Target, peptidyl-tRNA hydrolase from Pseudomonadota: MSHDSMTPAGTATARRIIVVYRADLPMMTRAKGEVQFGHAVAGLLHQTDAALFAAYMADGQPKISMEVGSLNDLLRIQAKAFRRGVTAFLVEDAAHTVFDQPTITCIGLGPMTKTDGNSITRGAKMRS

Starting design, a 63-residue minibinder: MSKTDVAIYVLEQFYRKQGAPITFEETKKRWDKFPKSDRETMVSIRDEMYDFLPDEVKEKLKQ

Co-folded model of the target and the binder:
């Protein structure tokens, strides 16, 4: 009982970061996706105040990878984050990597509550 | 103001919101390098994103 009072990742009160990818980029390799995730997390935590950062770390730094079908859907997620006052970070990958042109690849969201995450990412699916 | 210019201005505000305070002109340079299909997407959604802009920005766009 007392050991179960810890706040593990995935509880309703645990703050999580969600990174949502656009699924319409055929040149997105696994390794490139990992780097994009890192950019998103760094961009979010740079904007995170000390108290929220400490809480996020105490919660075990929960991170979720999701995807939507298009840039259109990705930008609508950004708009939802703004409406709810949730920090967002739109990741742009520079040209001369696997992409021939600058490319919006994913968006980072949070750290935020489960309720906010569910609301903002409704319609997205877990990335596999 | 053209629909493309509105879309570029929306993009500029998103950059500024996430800590990249750049000018419209610099945003335009980045815009010109995006894939055509992505530019078309950002233009098509501009009206939906317009309502999230600060009121002072909306007033500038009406001029």
């Amino acid at each position: 009982m007392s050991h179960d009072s810890m706040t593990p990742a995935g509880t309703a009160t645990a703050r999580r970061i969600i990174v949502v990818y656009r699924a319409d980029l055929p040149m997105m390799t696994r390794a490139k996706g990992e780097v994009q995730f890192g950019h998103a997390v760094a961009g979010l935590l740079h904007q995170t105040d000390a108290a929220l950062f400490a809480a996020y770390m105490a919660d075990g730094q929960p991170k979720i990878s999701m995807e939507v079908g298009s840039l259109n859907d990705l930008l609508r997620i950004q708009a939802k984050a703004f409406r709810r006052g949730v920090t967002a970070f739109l990741v742009e990958d520079a040209a001369h990597t696997v992409f021939d042109q600058p490319t919006i690849t994913c968006i980072g969201l949070g750290p935020m509550t489960k309720t906010d995450g569910n609301s903002i990412t409704r319609g997205a699916k877990m990335r596999s | 103001m053209s629909k493309t210019d509105v879309a570029i201005y929306v993009l500029e505000q998103f950059y500024r919101k996430q800590g990249a305070p750049i000018t419209f002109e610099e945003t335009k340079k980045r815009w010109d390098k995006f894939p055509k299909s992505d530019r078309e997407t950002m233009v098509s959604i501009r009206d939906e994103m317009y309502d999230f802009l600060p009121d002072e920005v909306k007033e500038k766009l009406k001029q």

One side of the target site is helical, with L71, L75, A79 and F82 offering nonpolar surface among N72, R76, Q78 and R83. Strands contribute R22, A88, F89, L90, E92, T103 and I104, a loop adds Q101 and P102, and Q47 lies in another helical stretch. The binder meets this surface mainly through helices 1 and 3 and the loop after helix 2.

None of these binders has been made or assayed, and all structures and binding effects are predictions. Each variant carries substitutions in the binder and is compared with the parent, the best design up to that point.

The first variant is K33→N in helix 2, where the lysine rests on target P102 and makes a backbone hydrogen bond to Q101. The substitution is predicted to be tolerated, with no gain, so the parent stands. Asparagine keeps both contacts, which suggests that neither needs lysine's length or charge.

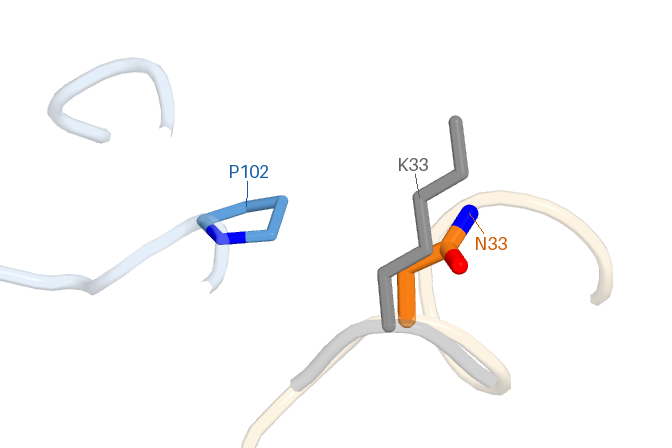
K33→N beside target P102, with the old side chain gray, the new one orange and the target blue. Throughout, dashed lines are the polar contacts of just the one model drawn; the description keeps to bonds found in a majority of the models.

F34→R replaces a loop phenylalanine that lies against target E92, P102 and I104. The predicted effect is neutral, and F34 stays. Arginine gives up that packing for a salt bridge with E92, so one kind of interaction may be compensating for the other.

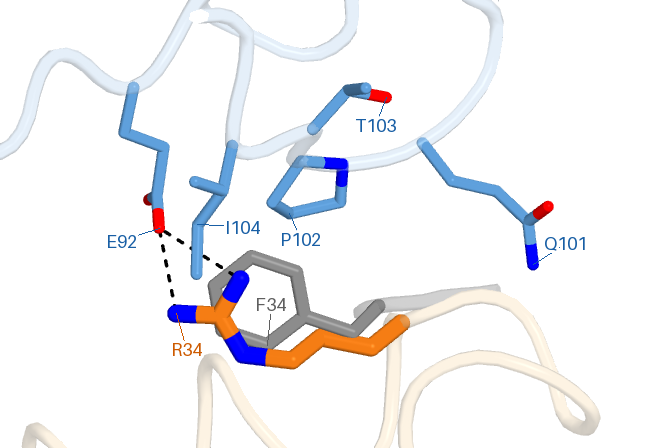
F34→R with target E92 and Q101 through I104.

M42→V + E48→W alters helix 3, where M42 only grazes target L71, L75 and I104, and E48 forms a salt bridge with target R76. The pair is computed to be unfavorable. Valine remains at the fringe of the contact, and tryptophan leans on R76 without pairing its charge. Losing that bridge is a plausible cost, even though binder R30 gains one with target E92, but either substitution could be responsible.

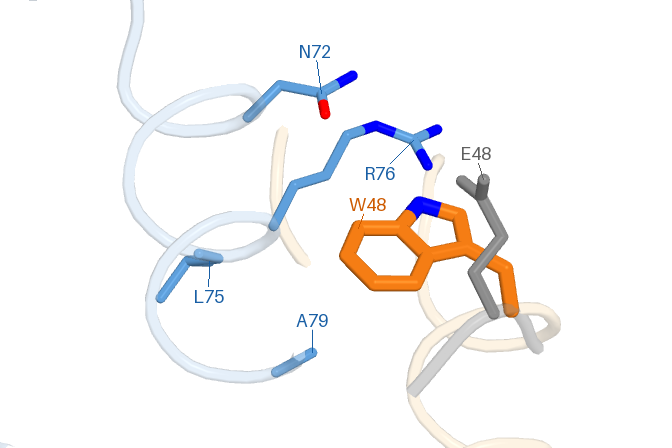
E48→W with target N72, L75, R76 and A79.

P35→Y + E48→Q changes the loop proline that touches target Q101 and removes the charge that pairs with target R76. This is predicted to be severely damaging. The variant cannot be placed reliably on the target, so its contacts are unknown. A more flexible loop, a lost salt bridge or both could be the cause.

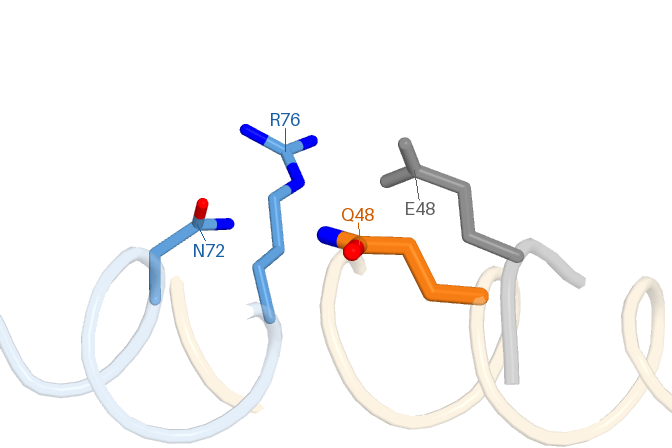
E48→Q near target N72 and R76, with the variant overlaid on the parent's pose.

In Y15→H + D38→L, the original helix 1 tyrosine hydrogen-bonds to target E92, while the helix 3 aspartate forms a salt bridge with target R22 and touches L71. The combination is expected to hurt, and no dependable binding geometry emerges. Two polar links are at risk together, so neither substitution can take the blame alone.

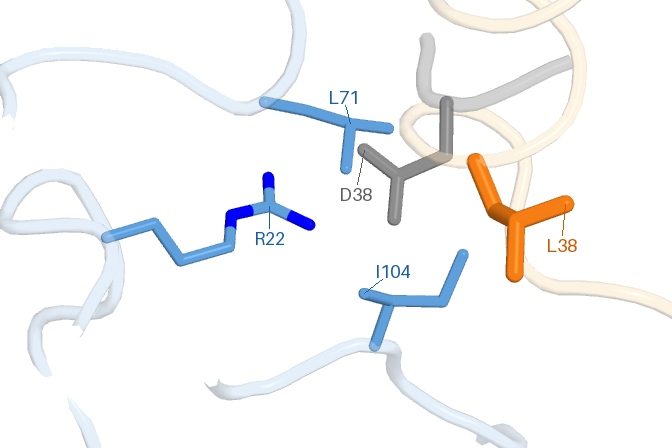
D38→L superimposed on the parent's pose, with target R22, L71 and I104.

D38→W changes only the aspartate that contacts target R22 and L71. It is predicted to destabilize the complex greatly, leaving the binder's position uncertain. Tryptophan cannot balance the arginine's charge and may also be too large for this spot.

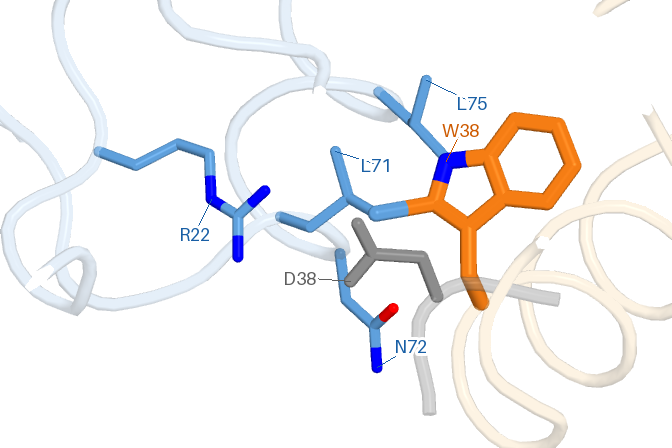
D38→W among target R22, L71, N72 and L75.

Q18→I replaces a helix 1 glutamine that sits against target F89 and L90 and hydrogen-bonds to the L90 backbone. The predicted effect is negative. Isoleucine retains only the F89 contact, although binder F14 now reaches L90. A hydrocarbon side chain is probably a poor neighbor for the polar backbone of this strand.

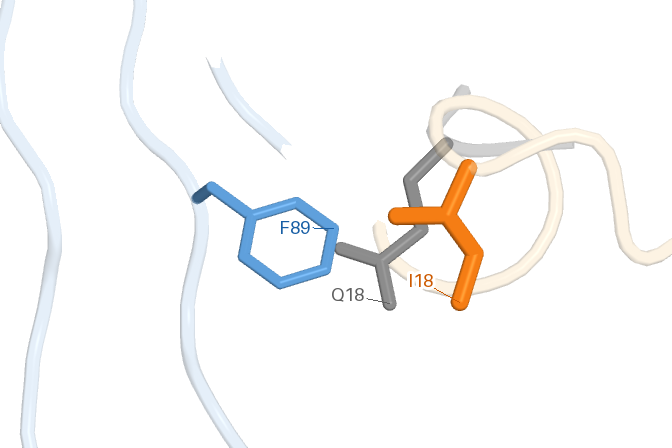
Q18→I beside target F89, with the parent overlaid on the variant's pose.

M49→T shortens a helix 3 side chain that contacts target A79. Predicted binding is essentially unchanged, and M49 is kept. Threonine just brushes target L75, while binder D51 gains a salt bridge with target R83 and binder F52 shifts from R83 to F82. These adjustments may offset the lost packing.

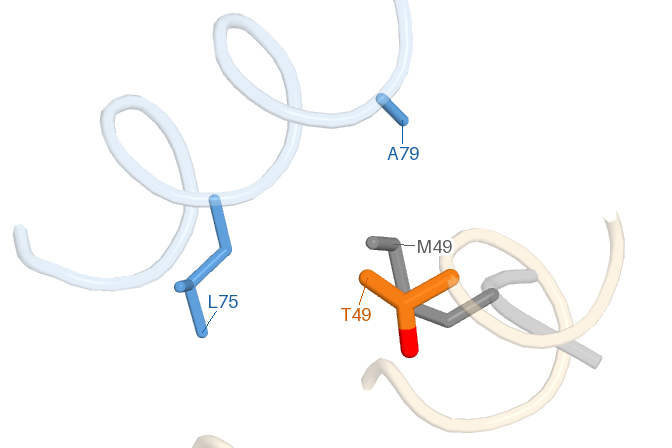
M49→T with target L75 and A79.

Q18→L puts leucine in place of the glutamine that touches target F89 and L90 and bonds to the latter's backbone. It is computed to be unfavorable. No trustworthy pose is available, but leucine, like isoleucine, has no side-chain group to satisfy that backbone, which may explain both results.

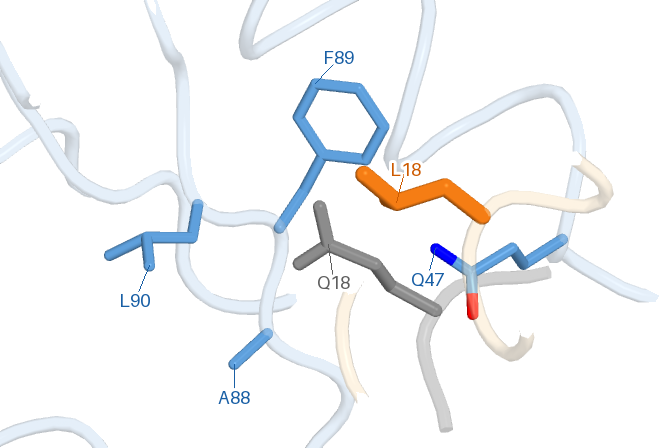
Q18→L with target Q47, A88, F89 and L90.

I45→M is in helix 3, where isoleucine lies on target L75 and R76. The substitution is expected neither to help nor to hurt, and is not carried forward. Methionine holds on to L75 and exchanges R76 for N72, so either nonpolar shape seems adequate to cover the leucine.

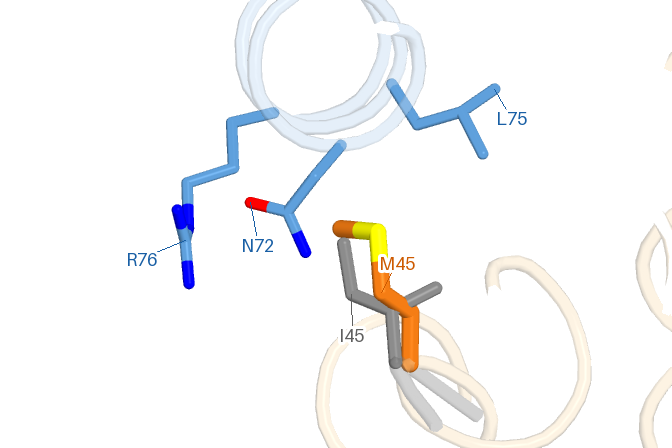
I45→M facing target N72, L75 and R76.

D38→I swaps the partner of target R22 and L71 for a branched hydrocarbon. This is predicted to be damaging, and the binder has no well-defined placement. Isoleucine is much smaller than tryptophan, so the missing carboxylate looks a likelier common cause than bulk alone.

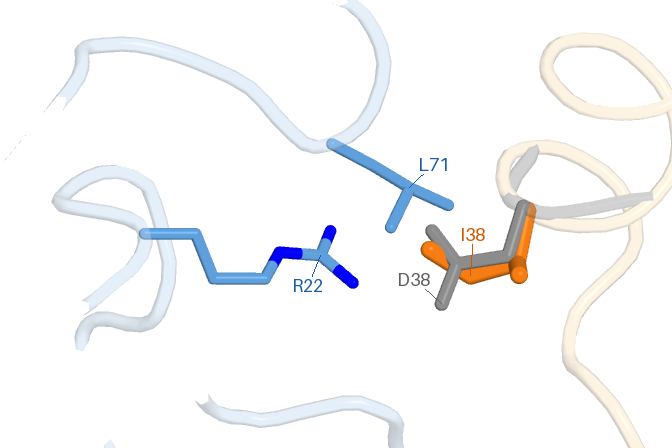
D38→I near target R22 and L71, with the variant set onto the parent's pose.

D38→Y offers the same target residues, R22 and L71, a ring bearing a hydroxyl. The predicted effect is negative, with the geometry unresolved. A neutral hydrogen-bonding group on a large ring apparently cannot stand in for the compact, charged aspartate.

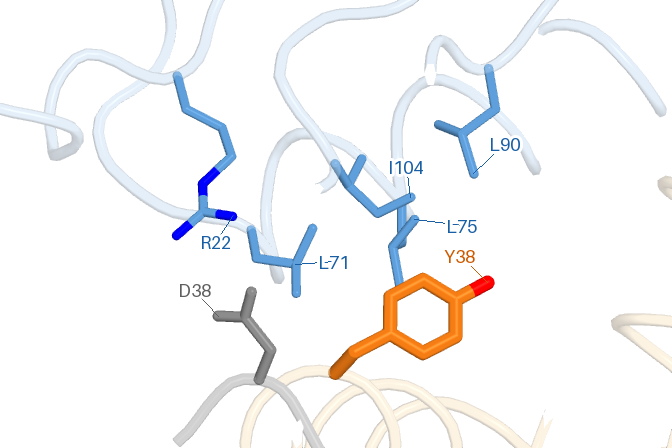
D38→Y with target R22, L71, L75, L90 and I104.

Q18→H brings an imidazole to where glutamine meets target F89 and L90 and bonds to the L90 backbone. It is predicted to be tolerated but no better, so the parent remains. Histidine touches both residues without the hydrogen bond. Elsewhere, target F82 loses binder F14 and K17 and gains binder F52. The bond itself thus appears dispensable, and polarity may be what separates histidine from isoleucine and leucine.

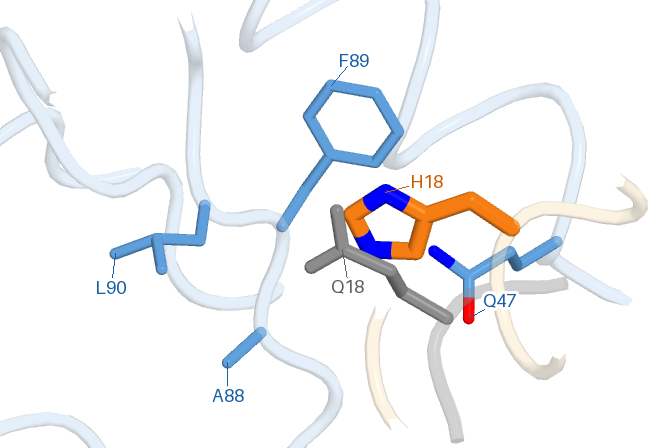
Q18→H alongside target Q47, A88, F89 and L90.

F14→S removes a helix 1 ring that presses against target Q78 and F82. The substitution is predicted to stabilize the complex greatly, and this variant becomes the parent. Serine hydrogen-bonds to Q78, and binder F52 picks up contact with F82. A small polar residue probably suits the glutamine's amide better than a bulky ring does, and it may let the helices settle more comfortably on the target.

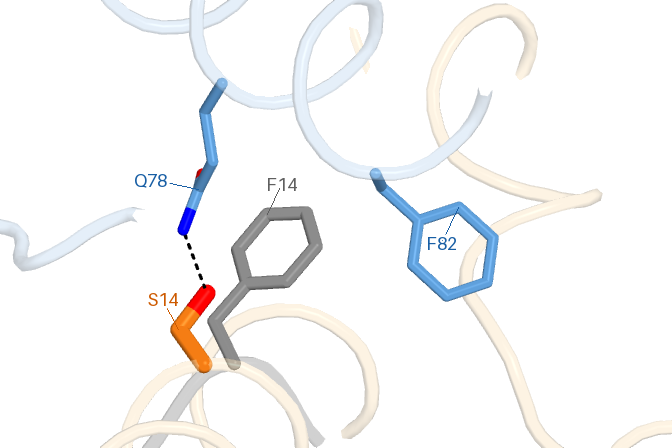
F14→S with target Q78 and F82.

D38→Y + T41→S, built on the S14 parent, changes the aspartate at target R22 and L71 together with a helix 3 threonine that touches target L71 and N72. The pair is expected to hurt badly, and yields no credible pose. Tyrosine at 38 is already unfavorable in the earlier background, so it likely contributes here, while the cost of trimming T41 is not isolated.

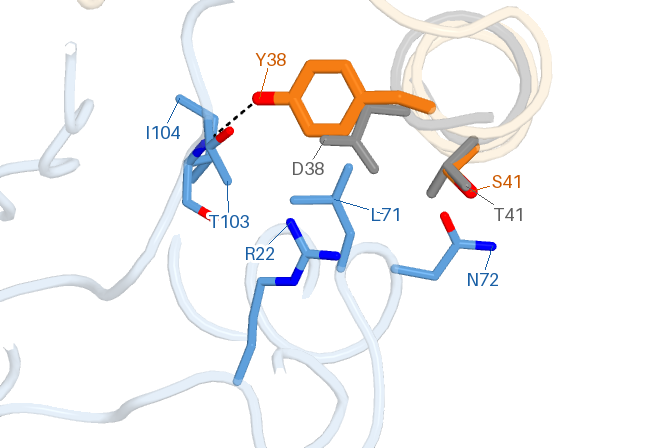
D38→Y + T41→S with target R22, L71, N72, T103 and I104.

Q13→Y + Q18→N changes two helix 1 glutamines. Q13 has no consistent target contact, whereas Q18 lies against target F89 and L90 and bonds to the L90 backbone. Together they are predicted to be advantageous, and both pass into the new parent. Y13 reaches target F82, and the shorter N18 preserves the F89 contact and the backbone bond. Binder Y15 also gains packing with target E92, and binder E48 gains a salt bridge with target R83 while losing packing with R76. The added aromatic contact and the more compact amide are both plausible contributors, but their shares cannot be separated.

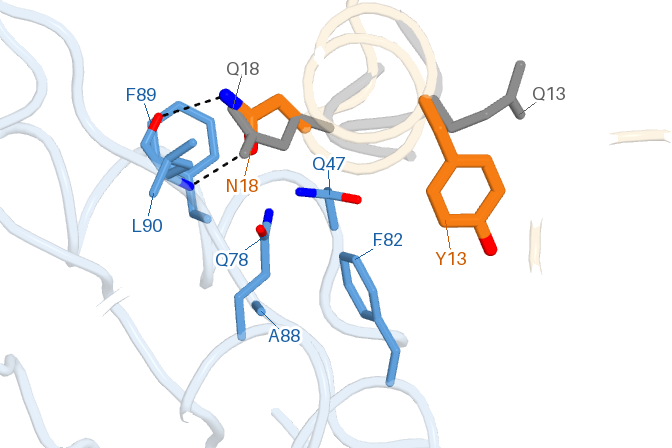
Q13→Y + Q18→N with target Q47, Q78, F82, A88, F89 and L90.

K3→D reverses a charge near the start of helix 1, at a position with no lasting contact with the target. The predicted effect is positive, and D3 joins the parent. Aspartate makes no lasting contact either, so the interface does not explain the gain. One possibility is that a negative charge steadies the helix's N-terminal end.

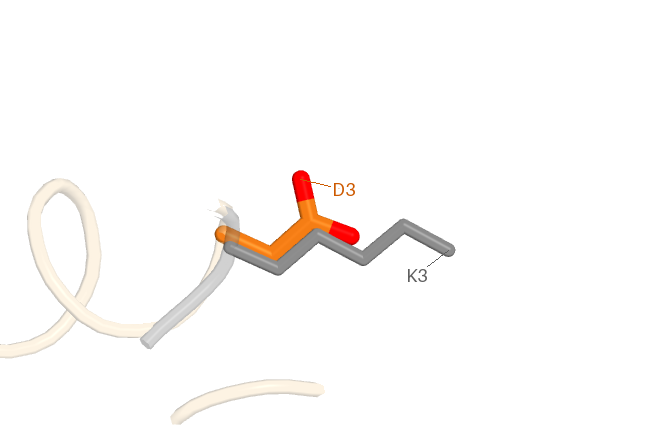
K3→D, with no target residue near enough to draw.

S14→Y replaces the serine that hydrogen-bonds to target Q78. It is computed to be strongly unfavorable, and S14 is retained. Tyrosine rests on Q78 without the bond. Binder K17 loses its backbone hydrogen bond to target Q47, and binder E48 loses both a salt bridge and a backbone hydrogen bond to target R83. Taken with F14→S, this suggests that a large ring here disturbs how the whole binder sits.

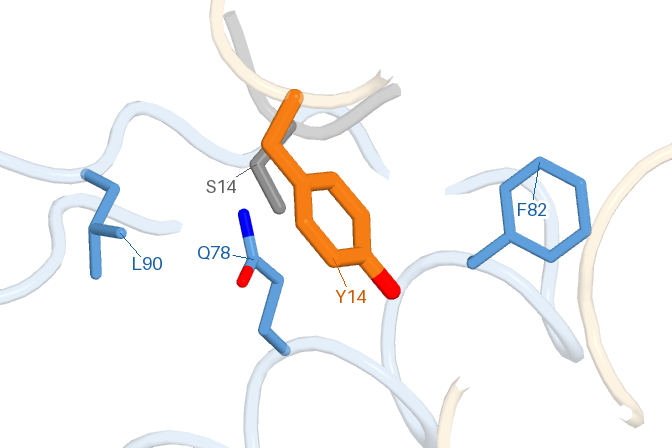
S14→Y with target Q78, F82 and L90.

The best design overall carries K3→D + Q13→Y + F14→S + Q18→N. It is predicted to bind far better than the starting design, and its interface is modelled with confidence.

Final design: MSDTDVAIYVLEYSYRKNGAPITFEETKKRWDKFPKSDRETMVSIRDEMYDFLPDEVKEKLKQ

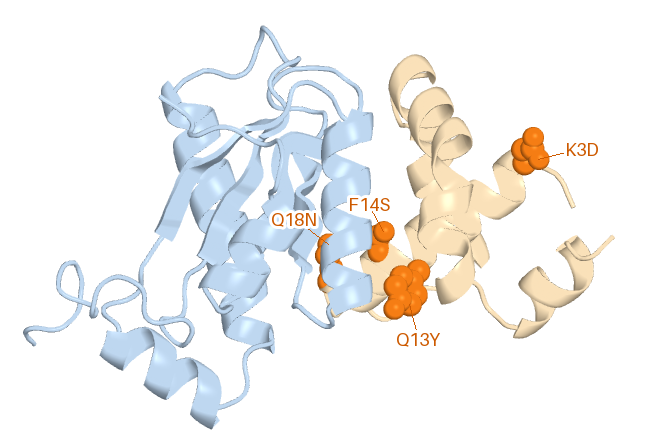
The whole final complex, with the target pale blue, the binder pale orange and the side chains that differ from the start as orange spheres.

Against this target, the predictions favor well-placed polar side chains around a nonpolar contact surface. The clearest preferences are a small hydrogen-bonding serine at binder position 14, facing target Q78, and an aspartate at 38, paired with target R22. Position 18 prefers a polar residue beside target F89 and L90, with an amide able to bond to the backbone. In the final model, binder Y13, K17, M49 and F52 surround target F82, binder T41 and I45 cover target L71 and L75, binder Y15 bonds to target E92, and binder E48 bridges target R76 and R83. The case for Y13, Y15, P35, T41 and E48 rests only on paired substitutions. Away from the interface, aspartate is favored over lysine at binder position 3.

There is some latitude at binder positions 33, 34, 45 and 49, each of which accepts the one alternative tried. The predictions argue against aromatic rings at 14, aliphatic side chains at 18, and any trade of the carboxylate at 38 for a larger hydrophobic or aromatic group.